Designing a nanobody against a DUF600 family protein

How do you cover a surface where oily aromatic rings sit beside amides and carboxylates? Burying a ring is usually favorable, but burying a polar group costs it the water around it. That is the problem posed by our target, a DUF600 family protein from Eubacteriales, or possibly one domain of it.

Here is the target: MNLDFQDIFNELLNILPSGWENAIFMAEYTSGSYSMRCYSKESNNNYINVMKMKGISKPQVIKTYKALNDIFQKERMELVESSWYAITLKFDKNGKFSSDFDYNSHEENVLEYLEQWEQKNVL

And here is our starting nanobody: EVKLVESGGGLVQPGGSLRLSCAASGSTISSNAMGWYRQTPGKQRDLVADILILGFTAYGDSVKGRFTISRDNTKNTVYLQMNSLKPEDTAVYYCYGRKSGGPRYWGQGTQVTVSS

Computed backbone of the complex, before any changes:
Amino acid sequence: MNLDFQDIFNELLNILPSGWENAIFMAEYTSGSYSMRCYSKESNNNYINVMKMKGISKPQVIKTYKALNDIFQKERMELVESSWYAITLKFDKNGKFSSDFDYNSHEENVLEYLEQWEQKNVL
Amino acid sequence: EVKLVESGGGLVQPGGSLRLSCAASGSTISSNAMGWYRQTPGKQRDLVADILILGFTAYGDSVKGRFTISRDNTKNTVYLQMNSLKPEDTAVYYCYGRKSGGPRYWGQGTQVTVSS
């Protein structure tokens, strides 16, 4: 695993609000496509998707996701037979971060997979 | 160009502790991600610990709870405190740094041996 987590975090900082205390990012890959989502919260509030946040530029979110895709695809292309299909990144206000990788394809049930992921991590 | 020099390796008994240091010269590390990897003979390098610019940390699963990475930007140094050492922790430990968008740069490594 050779991901540049500092570069990834620097990109995510472009789309996190100035008061964030917890952030969750996820990328999922299928044949020929990918999807990404990022959630943040502060204090006792619920997680909110950054695409829905007041003061967050939707064009900036799209730009950030494209830059992240360049980083992730470079790694995934180097891992041909052992490539991961999803990554979850979490950052918290206590100065810890974690990564979790799913090495199984969920292409046949991707919408159900994403709903289960959201329920487990965000809701 | 940043040069990294690891120190603090050596021979220690199981259950013991060591503290590795990684001194940087040539440039400050305050704007660099830093970390530790280890390599056992005949195996690939494994992540031990990462520390990001703002102090966010992550650890490999086999060392979580036993090892602690820290950085002191005023001394241009990264540390790895290793507690509760096990024979499987025996490896060459490499310090690395990375400026955003740039290539990784590595130290020469320090040997840690955990043996009765």

Numbering runs sequentially along each chain, without an antibody scheme. All structures and effects on binding are computed, and none has been tested experimentally. We begin with no reliable pose for the nanobody, and each design mutates the running best.

1. In this binder, Ile29Val + Ala58Met is predicted to reduce binding. The positions lie in the binding loops CDR1 and CDR2, respectively. Neither version docks convincingly, so contacts cannot explain the decline, and we keep the starting sequence.

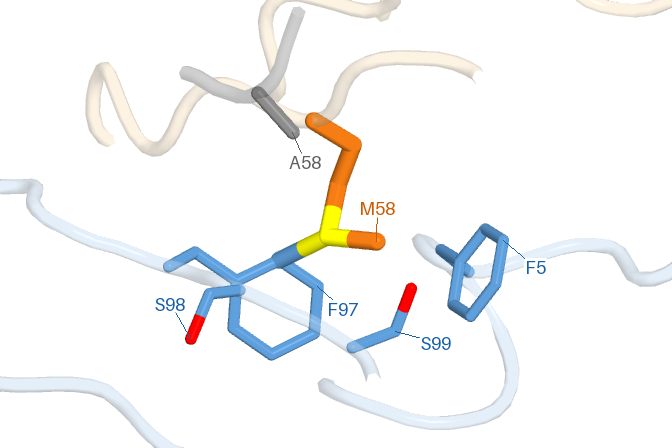
Ala58Met, with the old side chain gray, the new one orange, and target residues Phe5, Phe97, Ser98 and Ser99 blue. In every panel, a dashed line is a polar contact in that particular model; the discussion ignores those that don't recur across predictions.

2. Let's talk about Asp50Tyr + Ala58Met. The pair greatly helps predicted binding. A clear pose emerges, with both CDR2 side chains against the target's Phe5 and Phe97, and the methionine also reaching its Ser98. Covering those rings plausibly explains the gain, though neither mutation is tested alone. This becomes the running best.

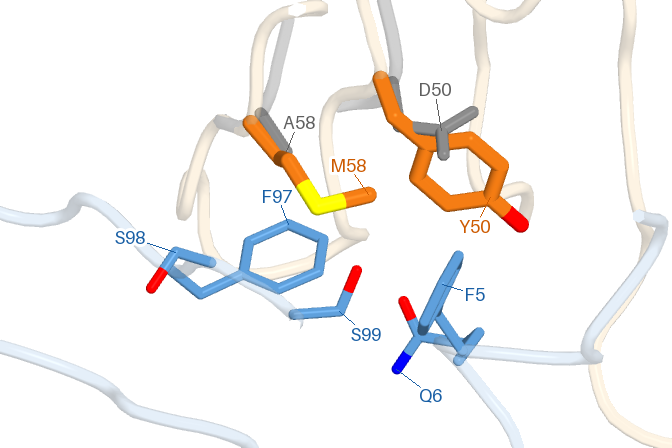
Asp50Tyr + Ala58Met beside target Phe5, Phe97 and Ser98.

3. When Ala33Asn + Ile53Tyr enters the running best, modeled binding declines sharply. Ala33 in CDR1 and Ile53 in CDR2 both rest against target Gln6, which also hydrogen-bonds to the isoleucine's backbone. The larger replacements may crowd that spot, and the pose becomes uncertain.

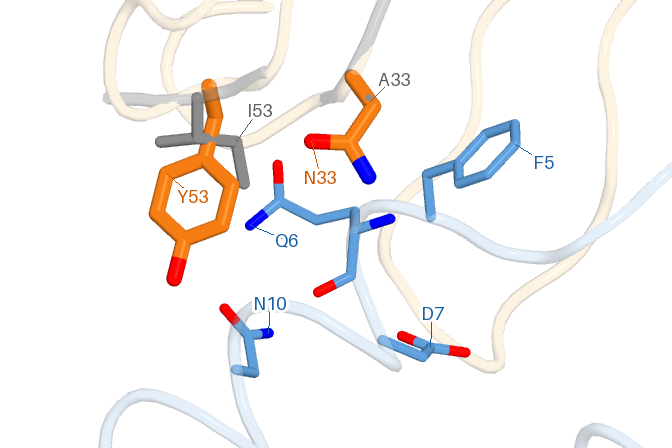
Ala33Asn + Ile53Tyr overlaid on the earlier pose, near target Gln6, Asp7 and Asn10.

4. In this binder, Ala33Gln + Phe56Glu greatly reduces expected binding. Phe56 in CDR2 normally nestles among the target's Phe9, Trp20, Phe91, Gly95, Lys96 and Phe97, and the variant has no dependable pose. A carboxylate probably suits that aromatic patch poorly, although the glutamine could also crowd target Gln6.

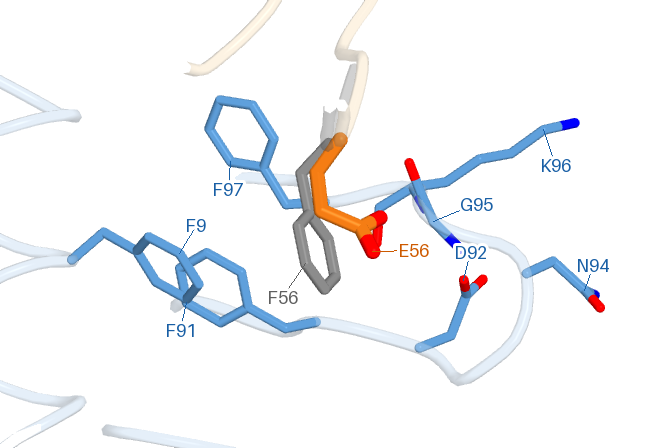
Phe56Glu overlaid on the earlier pose, near target Phe9, Phe91 and Phe97.

5. Let's turn to Arg98His. It helps predicted binding, and we carry it forward. This CDR3 arginine forms salt bridges with target Asp4 and Asp7; histidine gives them up but still lies against Asp4. The contacts don't explain the gain, though salt bridges do not always repay the cost of shedding water.

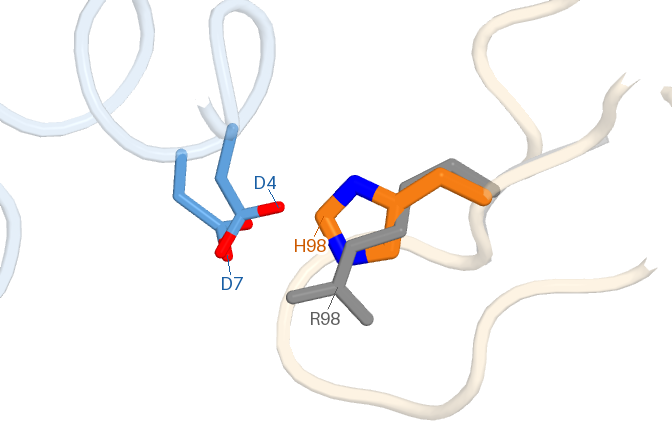
Arg98His beside target Asp4 and Asp7.

6. When we introduce Leu52Ile + Ile53Gln, computed binding falls steeply. Yet binder position 52 still touches target Phe5, Gln6, Phe9 and Phe97, and position 53 keeps its packing and backbone hydrogen bond with Gln6. Altered branching or added polarity may matter, but the contacts leave this unexplained.

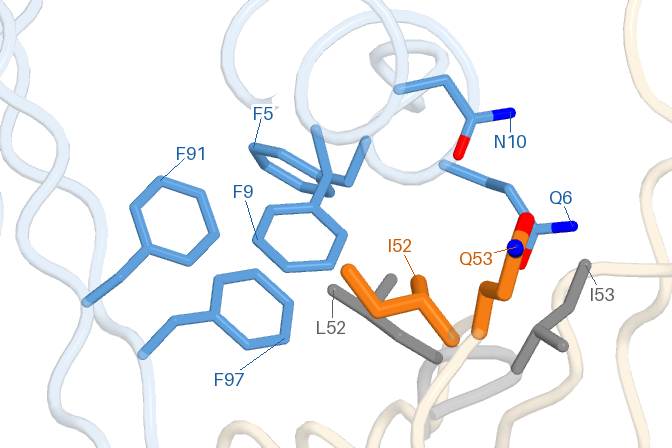
Leu52Ile + Ile53Gln beside target Phe5, Gln6, Phe9 and Phe97.

7. In this binder, Tyr50Asp + Met58Val is predicted to weaken binding severely. Both original side chains cover target Phe5 and Phe97, and without them the nanobody can no longer be placed reliably. A short acid and a short branched chain presumably make a poor cover for those rings.

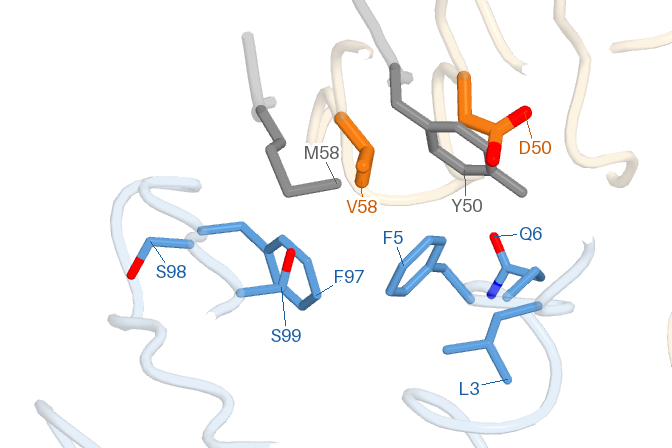
Tyr50Asp + Met58Val near target Phe5, Phe97 and Ser98.

8. Consider Gly55Ala + Arg104Thr. It hurts modeled binding badly. Position 55 in CDR2 only grazes target Gly95 either way. In CDR3, Arg104 makes a salt bridge to target Asp4 and a hydrogen bond to the backbone of target Asn2, whereas threonine merely brushes Asp4. That loss is the likelier cause, though the alanine may contribute.

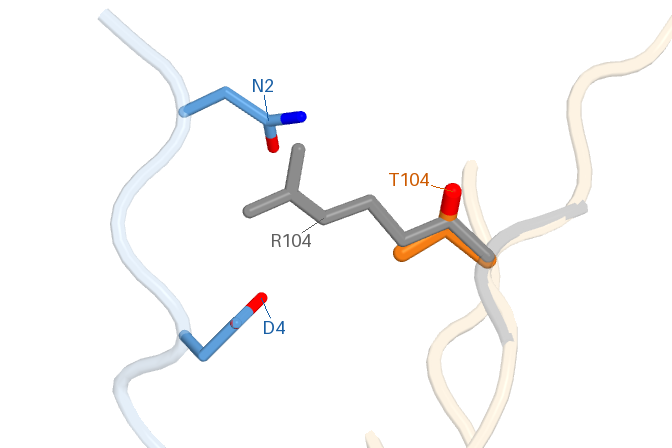
Arg104Thr beside target Asn2 and Asp4.

9. When Ser100Pro + Gly101Leu is introduced, predicted binding improves. In CDR3, position 100 trades hydrogen bonds to target Asp7 and Asn10 for packing against Gln6, while position 101 keeps its backbone hydrogen bond to Asp7. Proline may stiffen the loop usefully, but we cannot divide the credit. Both mutations join the running best.

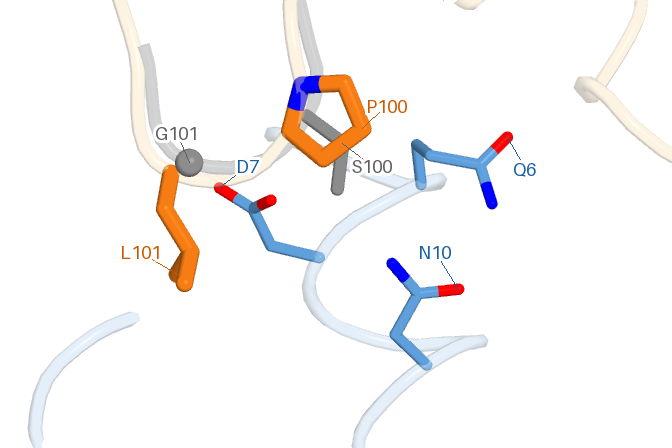
Ser100Pro + Gly101Leu beside target Gln6, Asp7 and Asn10.

10. In this binder, Leu101Phe leaves expected binding about the same. The backbone bond to target Asp7 persists, and the ring adds contact with Asp7, Asn10 and Glu11. Such polar neighbors probably offer a phenyl group little reward, so leucine stays.

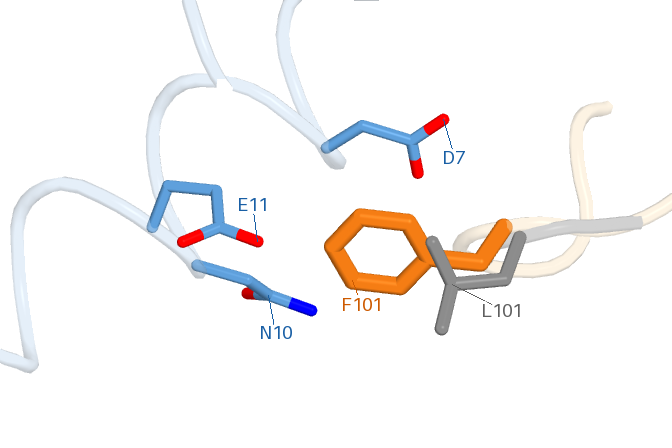
Leu101Phe beside target Asp7, Asn10 and Glu11.

11. Let's talk about Pro100His. It greatly hurts predicted binding. Histidine leaves proline's partner, target Gln6, to touch and hydrogen-bond with Asp7 and Asn10. Those new bonds apparently cannot replace proline's fit or its restraint on the backbone.

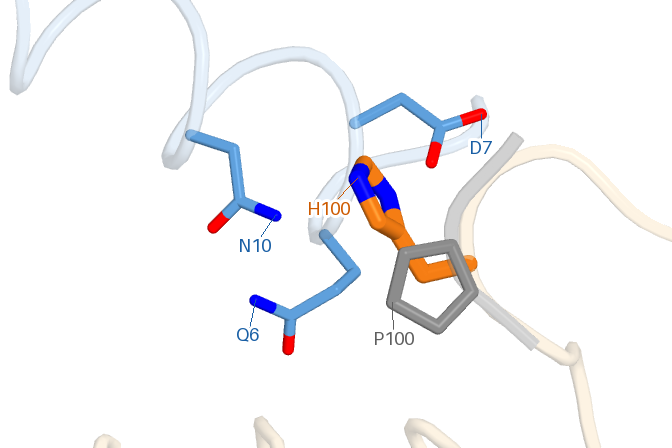
Pro100His beside target Gln6, Asp7 and Asn10.

12. When Leu52Val + Tyr96Phe enters the running best, modeled binding declines. Valine no longer reaches target Phe5, position 96 in CDR3 loses target Asn2, and binder Pro100 slips off Gln6. The binder's Tyr37 and Tyr50 gain hydrogen bonds to the target backbone, seemingly too little to offset the lost packing.

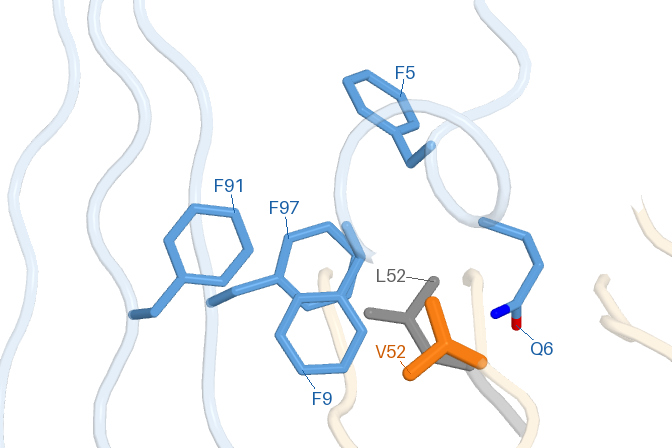
Leu52Val beside target Phe5, Gln6, Phe9 and Phe97.

13. In this binder, Ala33Ser makes essentially no difference to computed binding. Either residue sits against target Gln6, suggesting room for a small hydroxyl but no benefit from it. We keep alanine.

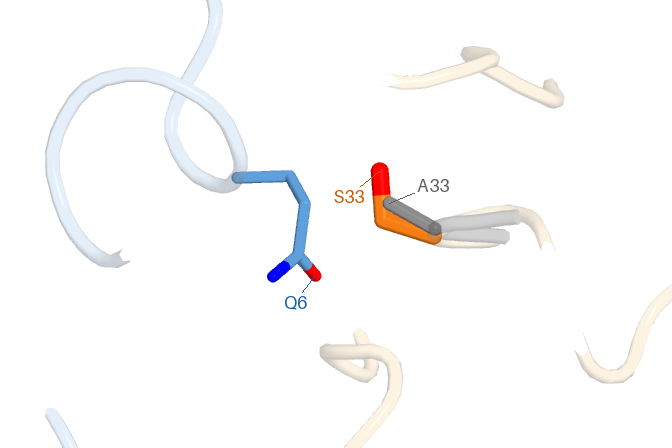
Ala33Ser beside target Gln6.

14. Now take Gly55His + Tyr96Asn. It is expected to hurt binding greatly. Position 55 still just skims target Gly95, while position 96 lets go of target Asn2. The binder's Ile53 and Leu54 gain contacts, but its Tyr50, Met58 and Pro100 lose target Phe97, Ser99 and Gln6, respectively. Either mutation might be shifting the interface.

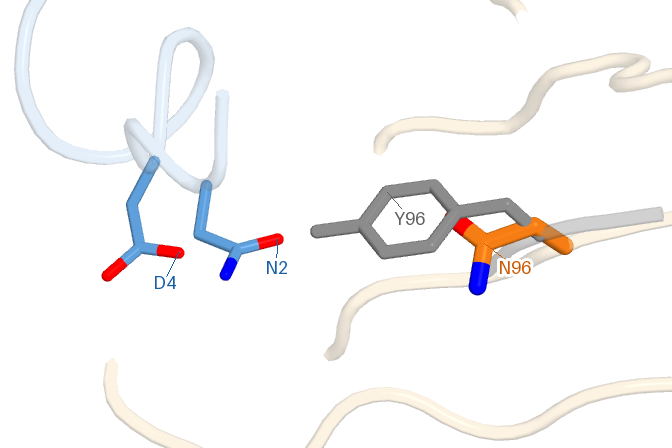
Tyr96Asn near target Asn2 and Asp4.

15. When we introduce Leu52Trp + Leu101Arg, predicted binding drops sharply, and no trustworthy pose remains. Leu52 sits among target Phe5, Gln6, Phe9 and Phe97, where tryptophan may be too bulky. Leu101 bonds to target Asp7 through its backbone, which arginine could also do, but we cannot rule out harm there.

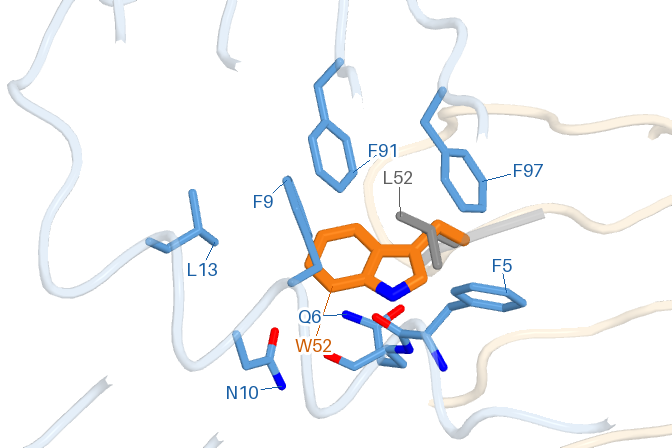
Leu52Trp overlaid on the earlier pose, near target Phe5, Gln6, Phe9 and Phe97.

16. In this binder, Pro100Leu strongly reduces modeled binding. Leucine still meets target Gln6 and adds Asp7, while binder Leu54 loses target Phe9. Together with the histidine result, this suggests that proline's compact ring matters beyond simply touching Gln6.

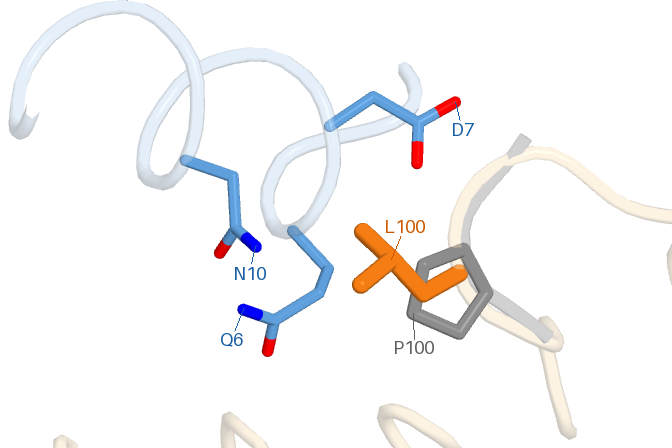
Pro100Leu beside target Gln6, Asp7 and Asn10.

17. Let's look at Leu52Val + Leu54Ile. It hurts predicted binding severely. Valine again loses target Phe5, while position 54 keeps target Phe9. Despite new hydrogen bonds to the target backbone, binder Tyr50 and Phe56 lose target Phe97 and Phe91, respectively. Side chains that branch close to the backbone may disturb how CDR2 fits these rings.

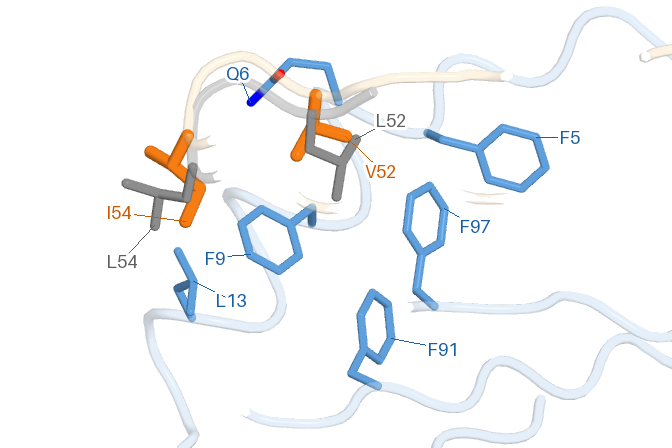
Leu52Val + Leu54Ile beside target Phe5, Phe9, Phe91 and Phe97.

The overall best is therefore design 9, carrying Asp50Tyr + Ala58Met + Arg98His + Ser100Pro + Gly101Leu. It has a well-defined modeled interface and is predicted to bind far better than the start.

Here is its sequence: EVKLVESGGGLVQPGGSLRLSCAASGSTISSNAMGWYRQTPGKQRDLVAYILILGFTMYGDSVKGRFTISRDNTKNTVYLQMNSLKPEDTAVYYCYGHKPLGPRYWGQGTQVTVSS

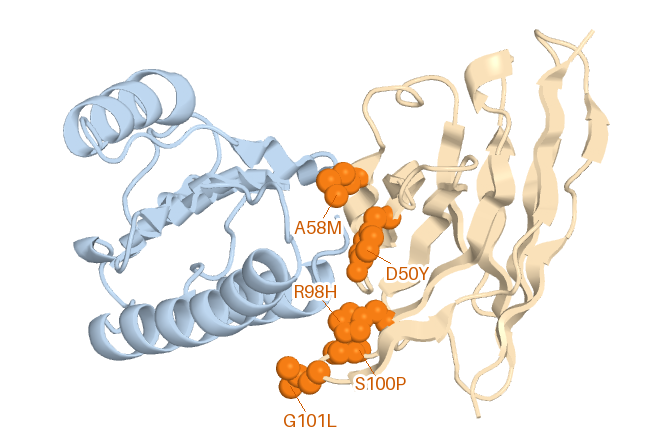
The whole final complex, with the target pale blue, the binder pale orange and side chains that differ from the start as orange spheres.

So what does this target want? The predictions favor a hydrophobic CDR2 over its aromatic patch: tyrosine at binder position 50, leucines at 52 and 54, phenylalanine at 56 and methionine at 58. Alongside them, Thr57 pairs backbone to backbone with target Gly95 and Phe97. Around target Gln6, they favor a small residue at 33, isoleucine at 53 and proline at 100. At the polar edge, the binder's Tyr37, Tyr96 and Arg104 meet target Asn2, and Arg104 also pairs with Asp4. Histidine is preferred to arginine at 98, where the final model shows it hydrogen-bonding to target Asp7. Position 101 bonds through its backbone and accepts leucine or phenylalanine.

The predictions argue against replacing Pro100 with histidine or leucine. More tentatively, because those mutations come in pairs, they disfavor acids facing the aromatic patch, a reshaped Leu52, extra bulk around target Gln6, and the loss of binder Tyr96 or Arg104.